# A minibinder against a HIT family protein, swap by swap

Let's begin with the starting design, a helical minibinder of 66 residues. It sat with its second and third helices against a loop-rich surface of the target, a HIT family protein from Propionibacteriaceae. All structures and binding effects here were predicted rather than measured, so experiments might tell a different story.

The target: MSCVFCSIAEGGIPADVVARDQTGLAFLDLHPKQPGHTLVIPREHVRDLGDGAAAFARIAPLVTSTVARLKAKLGASGIKLVVNSGAEAGQEVFHLHVHLVPFYGQSEKPADREAVVGLLCGDA

The starting binder: HHAFSREFIEELRNDEKMLEVMIEMTEKRLRQLDPKDYGARSAVFSMLIMLMAMYDELQRRRAAAQ

Predicted structure:
């Protein structure tokens, strides 16, 4: 079965990768609600939170380290975590994903996606 | 403006091999896009999501019929 997030995790579909480890991948959302809006996914294919308790637990360190990276690199003062579990809650891709939505308070936001990519995805 | 007619969409939702081909072509398109063309990446990604949803729905229908 083809899954777009599985393909992203395997490197088959390009993504703007923010962080990764053995359990999962963090990459920029293509429809960001705020600069730096990031998705964290397990490499394991589980459809949603209800089916994915173990996978969700395994990626928790990646989620928390990615939150810290967003705050440090983008100057975000807060990060909202959202998991849409089920179509009725707005889930459209049935591979568990955690939204990390940055908020900047009085701090200046990154100007555009290129600035975000430069800060998060390209240290060189 | 429609990318596909309703008749084609109905045929497509029942055609596993065509869905597989279109998914593969759409994934290839994503790989070939300029990484900085965020608009095109977003549009093609949305098309891919639609095709994969149709494929998954077809597979569920056929499994239920067995």
């Amino acid at each position: 079965m083809s899954c777009v997030f599985c393909s992203i995790a395997e490197g088959g579909i390009p993504a703007d990768v923010v962080a990764r480890d053995q359990t999962g991948l963090a990459f920029l959302d293509l429809h960001p609600k705020q600069p730096g809006h990031t998705l964290v996914i397990p490499r394991e294919h589980v459809r949603d939170l209800g089916d994915g308790a173990a996978a969700f637990a395994r990626i928790a360190p990646l989620v928390t380290s990615t939150v810290a990276r967003l705050k440090a690199k983008l100057g975000a003062s807060g990060i909202k975590l959202v998991v849409n579990s089920g179509a009725e809650a707005g889930q459209e891709v049935f591979h568990l994903h955690v939204h990390l939505v940055p908020f900047y308070g009085q701090s200046e936001k990154p100007a555009d996606r290129e600035a975000v990519v430069g800060l998060l995805c390209g240290d060189a | 403006h429609h990318a596909f007619s309703r008749e084609f969409i109905e045929e497509l939702r029942n055609d596993e091999k065509m869905l597989e081909v279109m998914i593969e072509m759409t994934e290839k398109r994503l790989r070939q896009l300029d990484p900085k063309d965020y608009g095109a990446r977003s549009a093609v990604f949305s098309m891919l999501i639609m095709l994969m949803a149709m494929y998954d729905e077809l597979q569920r229908r056929r499994a239920a019929a067995q």

Helix 3 supplied most of the interface, laying hydrophobic side chains against target Cys3, Val4, Leu30 and Val93 and making polar contacts with target Asp16 and His31. Helix 2 leaned on the target's loop from Gly12 to Pro14. Every swap was made in the best binder so far, which I'll call the parent.

## 1. p.Ile49Pro

Binder Ile49, in helix 3, rested against target Val93. Swapping it for proline probably impaired binding, according to the prediction, and the parent stayed. The variant could not be placed reliably on the target. Proline lacks a backbone amide hydrogen, so it may have disrupted the helix.

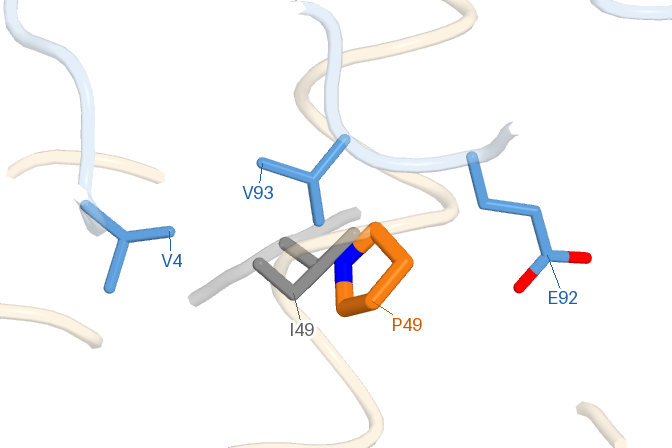
Here is p.Ile49Pro, with the old side chain gray, the new one orange, and target Val4, Glu92 and Val93 blue. The close-ups each come from a single predicted structure, whose polar contacts are dashed; a bond that most other predictions lack is treated as absent in the text.

## 2. p.Lys17Glu

This swap reversed the charge of binder Lys17, a helix 2 residue with no lasting target contact. Predicted binding held steady versus the parent, which was kept. Glutamate found no partner either, so the position presumably lay too far away for its charge to matter.

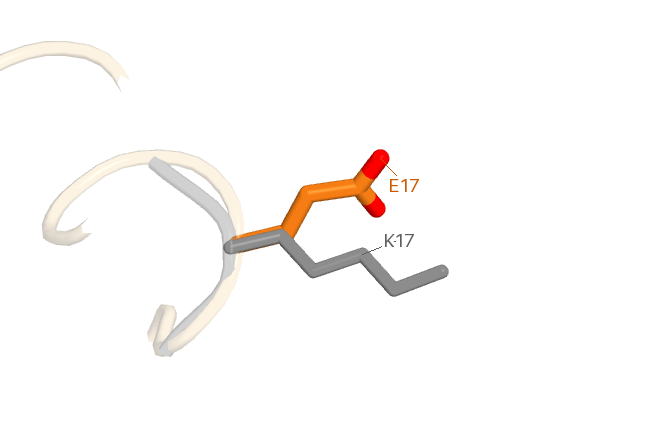
For p.Lys17Glu, the old binder is overlaid on the new pose, with no target residue near enough to draw.

## 3. p.Phe45Ile

Back in helix 3, binder Phe45 lay against target Val4 and Leu30. It was through isoleucine that the binder was modified, and its predicted affinity fell. The swap was dropped, having given no dependable pose. Perhaps a shorter, beta-branched side chain could not span those two hydrophobic partners.

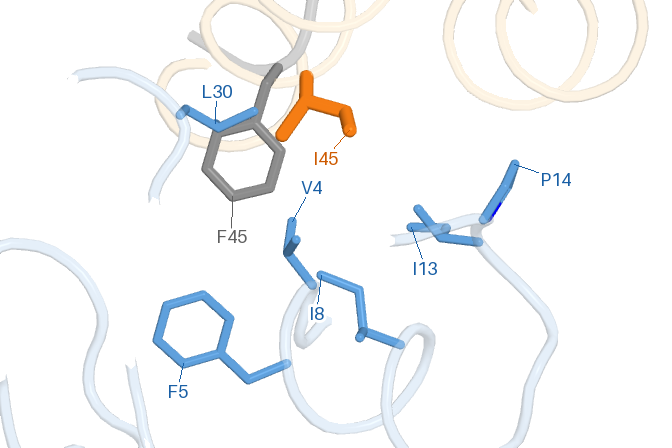
The p.Phe45Ile site is shown among target Val4, Phe5, Ile8, Ile13, Pro14 and Leu30.

## 4. p.Lys36His and p.Ser42Asn

Now consider a pair. Binder Lys36, in a loop, formed a salt bridge with target Glu114, while binder Ser42, in helix 3, hydrogen-bonded to target His31. Had these swaps gone ahead, the parent would have been the better binder by far, as modelled, so it stayed. The variant's position was uncertain. A lost salt bridge or crowding by asparagine could have been responsible, but this trial could not separate them.

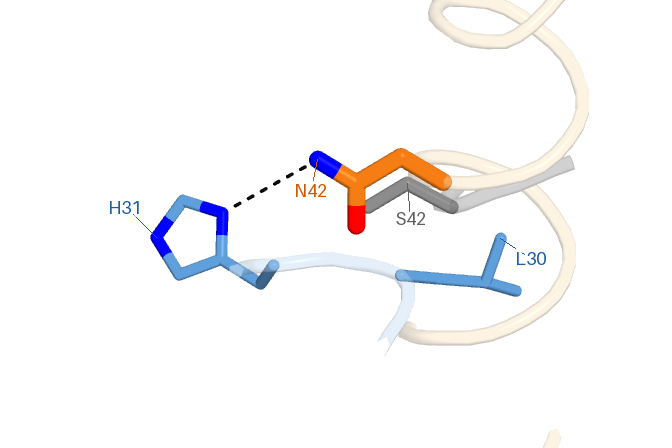
Of the pair, p.Ser42Asn appears here with target Leu30 and His31.

## 5. p.Arg41Tyr

Binder Arg41, in helix 3, made a salt bridge with target Asp16 and touched target Leu30, though it also lay near the like-charged target Arg113. Tyrosine probably weakened binding, by the computed comparison, and was set aside. No convincing pose emerged. I would infer that pairing with the aspartate was worth more than relief from repulsion.

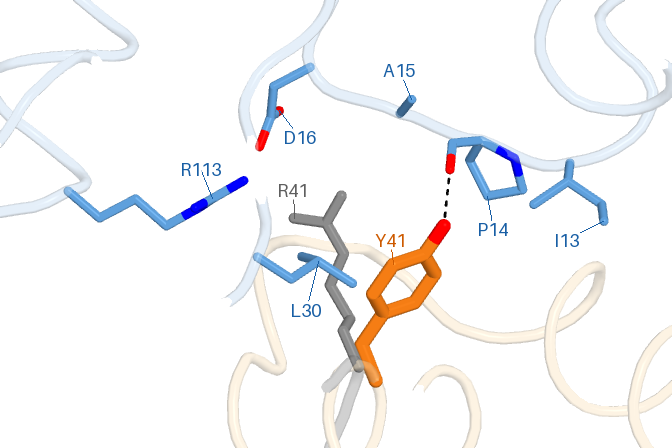
Target Ile13, Pro14, Ala15, Asp16, Leu30 and Arg113 are drawn around p.Arg41Tyr.

## 6. p.Arg31Leu and p.Tyr38Glu

Binder Arg31, in helix 2, leaned on target Gly12 and Pro14, and binder Tyr38, in helix 3, on target Arg113. With leucine and glutamate there, predicted binding deteriorated versus the parent, and neither was kept. You might expect glutamate to suit a neighbouring arginine, but there was no trustworthy pose to show such a pairing. Either swap may have cost useful packing.

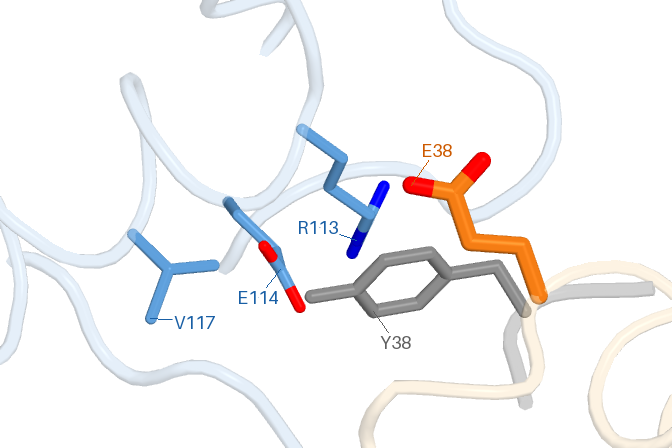
This view shows p.Tyr38Glu near target Arg113, Glu114 and Val117, with the variant overlaid on the earlier pose.

## 7. p.Ser46Asn

Binder Ser46, in helix 3, only grazed target His31. Asparagine was the modification here, and computed affinity held steady, leaving the parent in place. The new side chain did hydrogen-bond to that histidine. Why no gain? Possibly the bond merely replaced one with water.

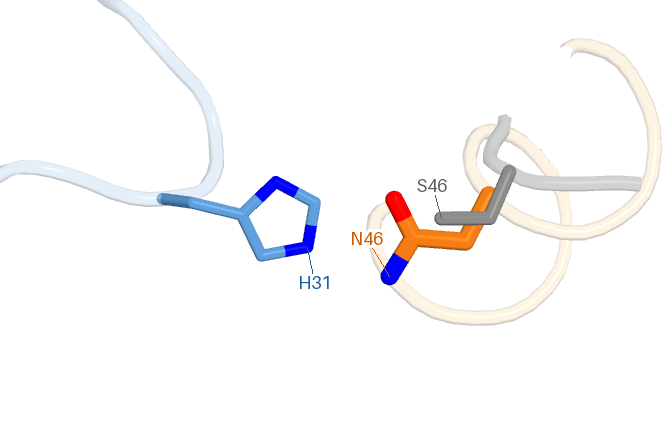
Here p.Ser46Asn is shown beside target His31.

## 8. p.Arg41Gln and p.Ser46Asn

That same swap beside target His31 was now combined with glutamine in place of binder Arg41, the partner of target Asp16. Had the pair been adopted, predicted binding would have fallen far below the parent's, so it was discarded. The variant found no well-defined seat. Since the asparagine alone had been neutral, suspicion fell on glutamine, which cannot form a salt bridge.

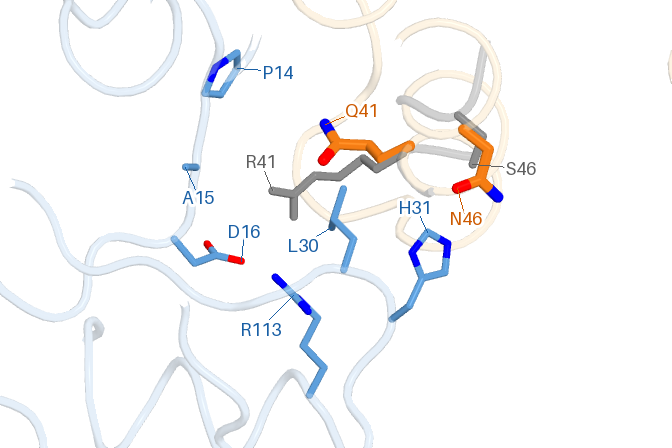
Both p.Arg41Gln and p.Ser46Asn appear with target Pro14, Ala15, Asp16, Leu30, His31 and Arg113.

## 9. p.Tyr55Arg

Farther along helix 3, binder Tyr55 had no consistent contact with the target. Arginine probably improved binding, the prediction said, and this variant became the parent. The new residue hydrogen-bonded to both the backbone and the side chain of target Ser2. Its length and flexibility likely brought donors to a spot that tyrosine could not engage.

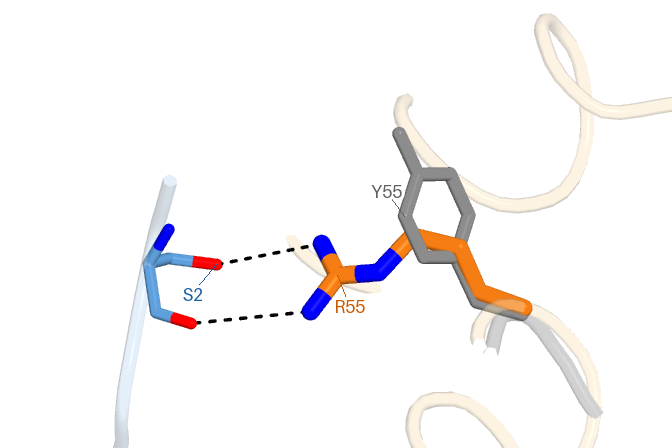
For p.Tyr55Arg, target Ser2 is drawn and the old binder is overlaid on the new pose.

## 10. p.Leu48Val

Binder Leu48, in helix 3, touched target Val4. With the smaller valine, predicted binding improved greatly over the parent, and the swap was carried forward. Valine kept the same partner, but elsewhere binder Glu20 now met target Met1 and hydrogen-bonded to target Ser2. Trimming the side chain may have let helix 2 settle closer to the target's N-terminus.

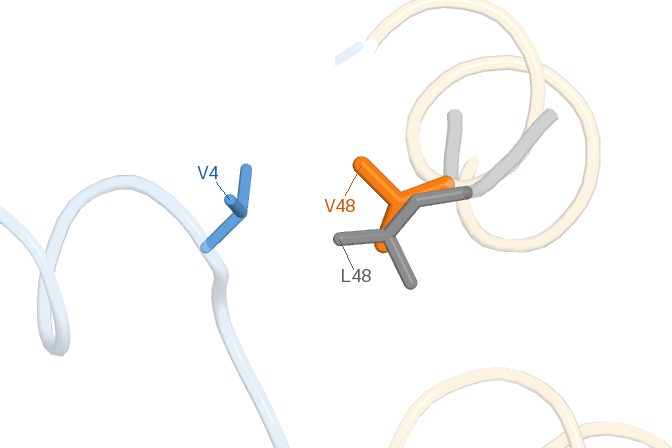
This is p.Leu48Val next to target Val4.

## 11. p.Glu27Thr

In this parent, binder Glu27 of helix 2 hydrogen-bonded to the target's Val4 backbone and Ser7, and lay against its Val4 and Ile13. The change was to threonine, and modelled affinity fell, so glutamate stayed. Only the contact with target Ile13 survived. Threonine was presumably too short to reach the hydrogen-bonding partners.

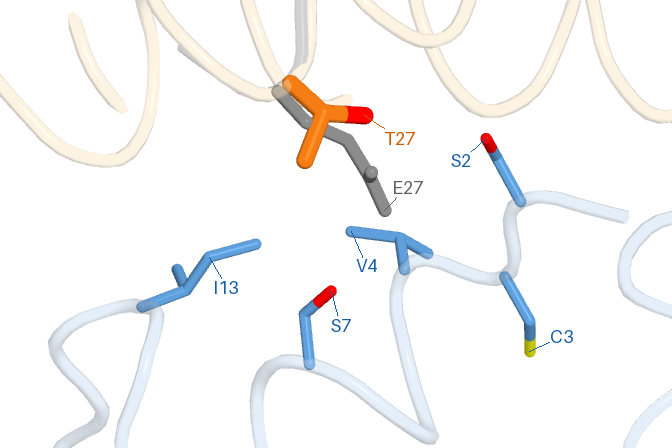
Target Ser2, Cys3, Val4, Ser7 and Ile13 frame p.Glu27Thr.

## 12. p.Glu20Asn and p.Glu27Asp

Both of those helix 2 glutamates were shortened: binder Glu20, which held target Met1 and Ser2, and binder Glu27, which held target Val4, Ser7 and Ile13. Had these swaps gone ahead, the parent would have been much the better binder, as predicted, and so it remained.

Binder Asn20 made no stable contact, and binder Asp27 touched only target Met1. Binder Val48 and Met52 left target Val4, and binder Ala53 left target Glu92. New hydrogen bonds from binder Glu24 and Arg31, to target Met1 and Ser7 respectively, apparently did not compensate. Lost reach seemed the likely cause, though neither swap was tested alone.

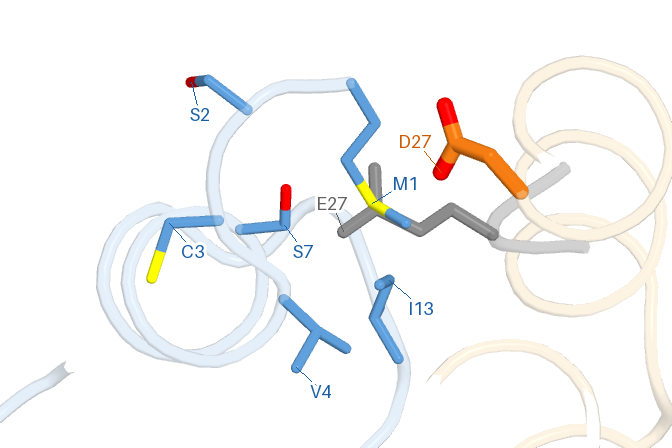
Of these swaps, p.Glu27Asp is shown with target Met1, Ser2, Cys3, Val4, Ser7 and Ile13.

## 13. p.Met52Glu

Binder Met52, in helix 3, nestled against target Cys3 and Val4. Glutamate probably impaired binding, going by the prediction, and was not retained. It made no lasting contact, and binder Glu20 also lost target Met1 and Ser2. A carboxylate is costly to strip of water, which likely made it a poor match for this nonpolar patch.

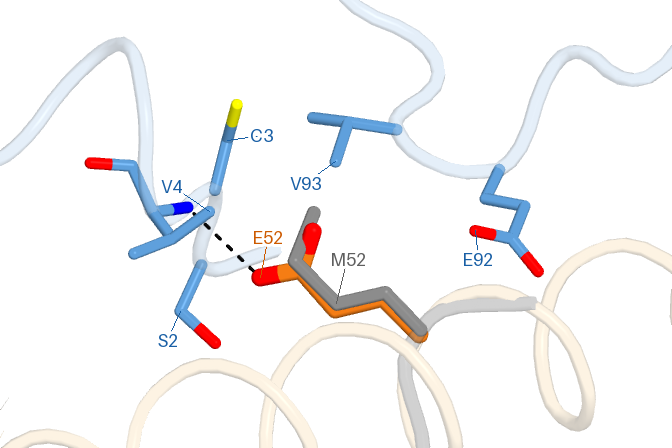
Here p.Met52Glu appears with target Ser2, Cys3, Val4, Glu92 and Val93.

## 14. p.Lys36Arg and p.Phe45Met

By now the binder's loop residue Lys36 had no regular partner, while binder Phe45 contacted target Val4, Phe5 and Leu30. With arginine and methionine, computed binding improved over the parent, and both were carried forward.

Binder Arg36 just brushed target Glu114, binder Met45 lay against target Val4, Leu30 and His31, and binder Glu27 lost its bond to target Ser7. Long, flexible methionine may have fitted where isoleucine could not, but we cannot credit either swap alone.

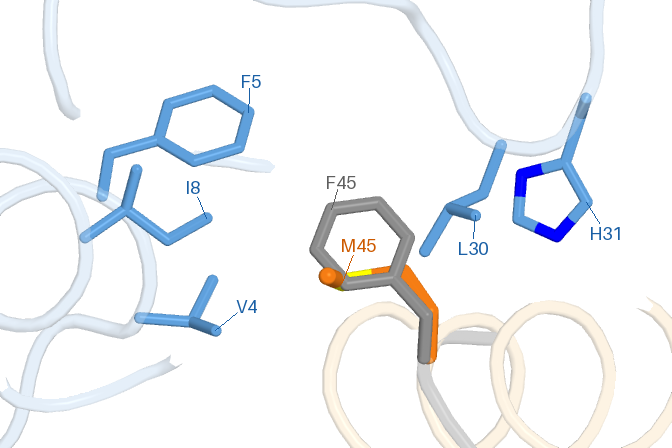
From this pair, p.Phe45Met is drawn among target Val4, Phe5, Ile8, Leu30 and His31.

## 15. p.Met52Glu

In the new parent, binder Met52 still covered target Cys3 and Val4. It was again through glutamate that the binder was modified, and its predicted affinity fell sharply. The parent stayed. The variant took a different pose, with binder Glu52 touching and hydrogen-bonding to target His31. That suggested the original patch could not accommodate the charge.

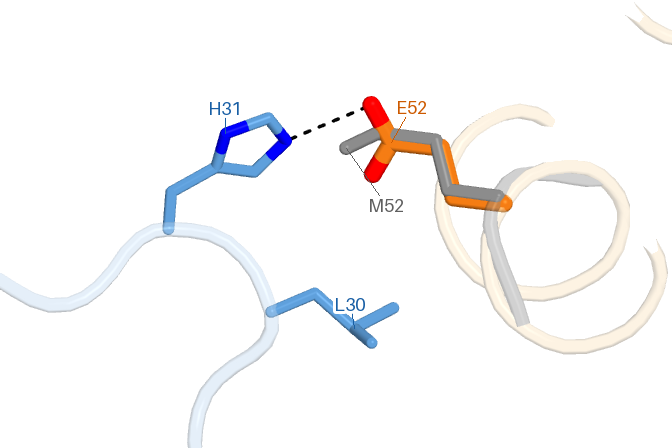
This overlay of the old binder on the new pose shows p.Met52Glu with target Leu30 and His31.

## 16. p.Glu27Ala

Binder Glu27 still hydrogen-bonded to the target's Val4 backbone and touched its Val4 and Ile13. Had alanine been adopted, the parent would have been the better predicted binder, so glutamate was kept. Alanine met only target Met1. Binder Glu24 also engaged that methionine, and binder Ser42 reached target Leu30, but binder Glu20 let go of target Met1 and Ser2. Removing the backbone anchor seemed to have shifted helix 2.

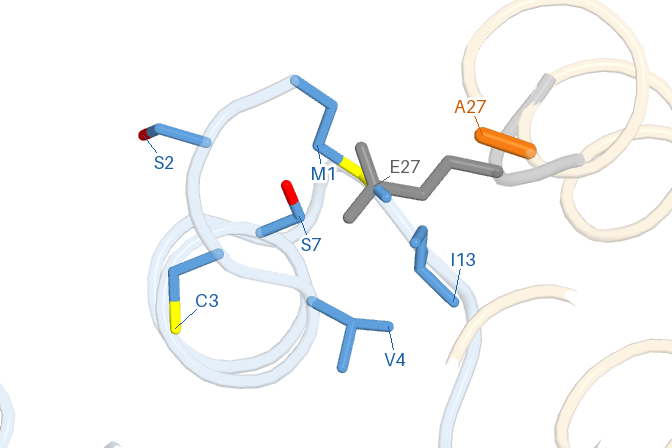
Target Met1, Ser2, Cys3, Val4, Ser7 and Ile13 are drawn around p.Glu27Ala.

## 17. p.Arg41Trp

Binder Arg41 retained its contacts with target Asp16 and Leu30, still near target Arg113, and now also hydrogen-bonded to the target's Pro14 backbone. Tryptophan probably impaired binding severely, as computed, and was rejected. No reliable arrangement emerged. Like tyrosine and glutamine, it lacked the positive charge, and its bulk may have added to the cost.

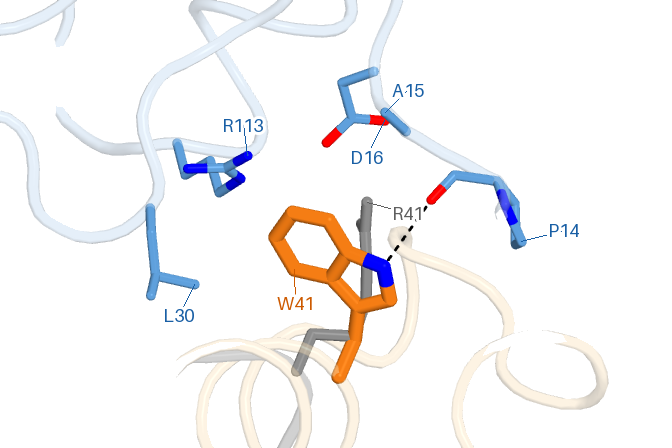
Here is p.Arg41Trp with target Pro14, Ala15, Asp16, Leu30 and Arg113.

## What this target wants

The best design overall came from trial 14 and carried p.Lys36Arg, p.Phe45Met, p.Leu48Val and p.Tyr55Arg. It was predicted to bind far better than the start, through a confidently modelled interface.

Its sequence: HHAFSREFIEELRNDEKMLEVMIEMTEKRLRQLDPRDYGARSAVMSMVIMLMAMRDELQRRRAAAQ

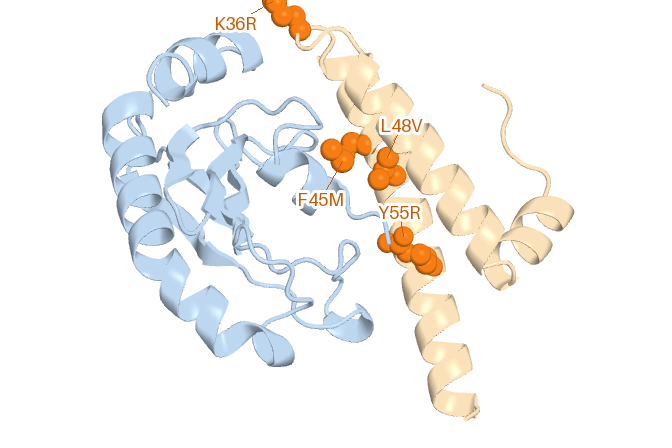
The whole final complex shows the target in pale blue, the binder in pale orange, and side chains that differ from the start as orange spheres.

So what should you take home? The predictions favored a hydrophobic centre around target Val4, with flexible methionines at binder positions 45 and 52 and a compact valine at 48, plus binder Ile49 against target Val93. Remember that binder Met45 was only tested together with Arg36.

Around that centre they favored long polar side chains: binder Glu20 and Arg55 for target Ser2, binder Glu27 for the target's Val4 backbone, and binder Arg41 for target Asp16. Small serines at binder positions 42 and 46 sufficed to hydrogen-bond to target His31.

In the binder, the predictions argued against proline at 49, isoleucine at 45, a negative charge at 52, a shorter side chain at 27, and giving up the positive charge at 41.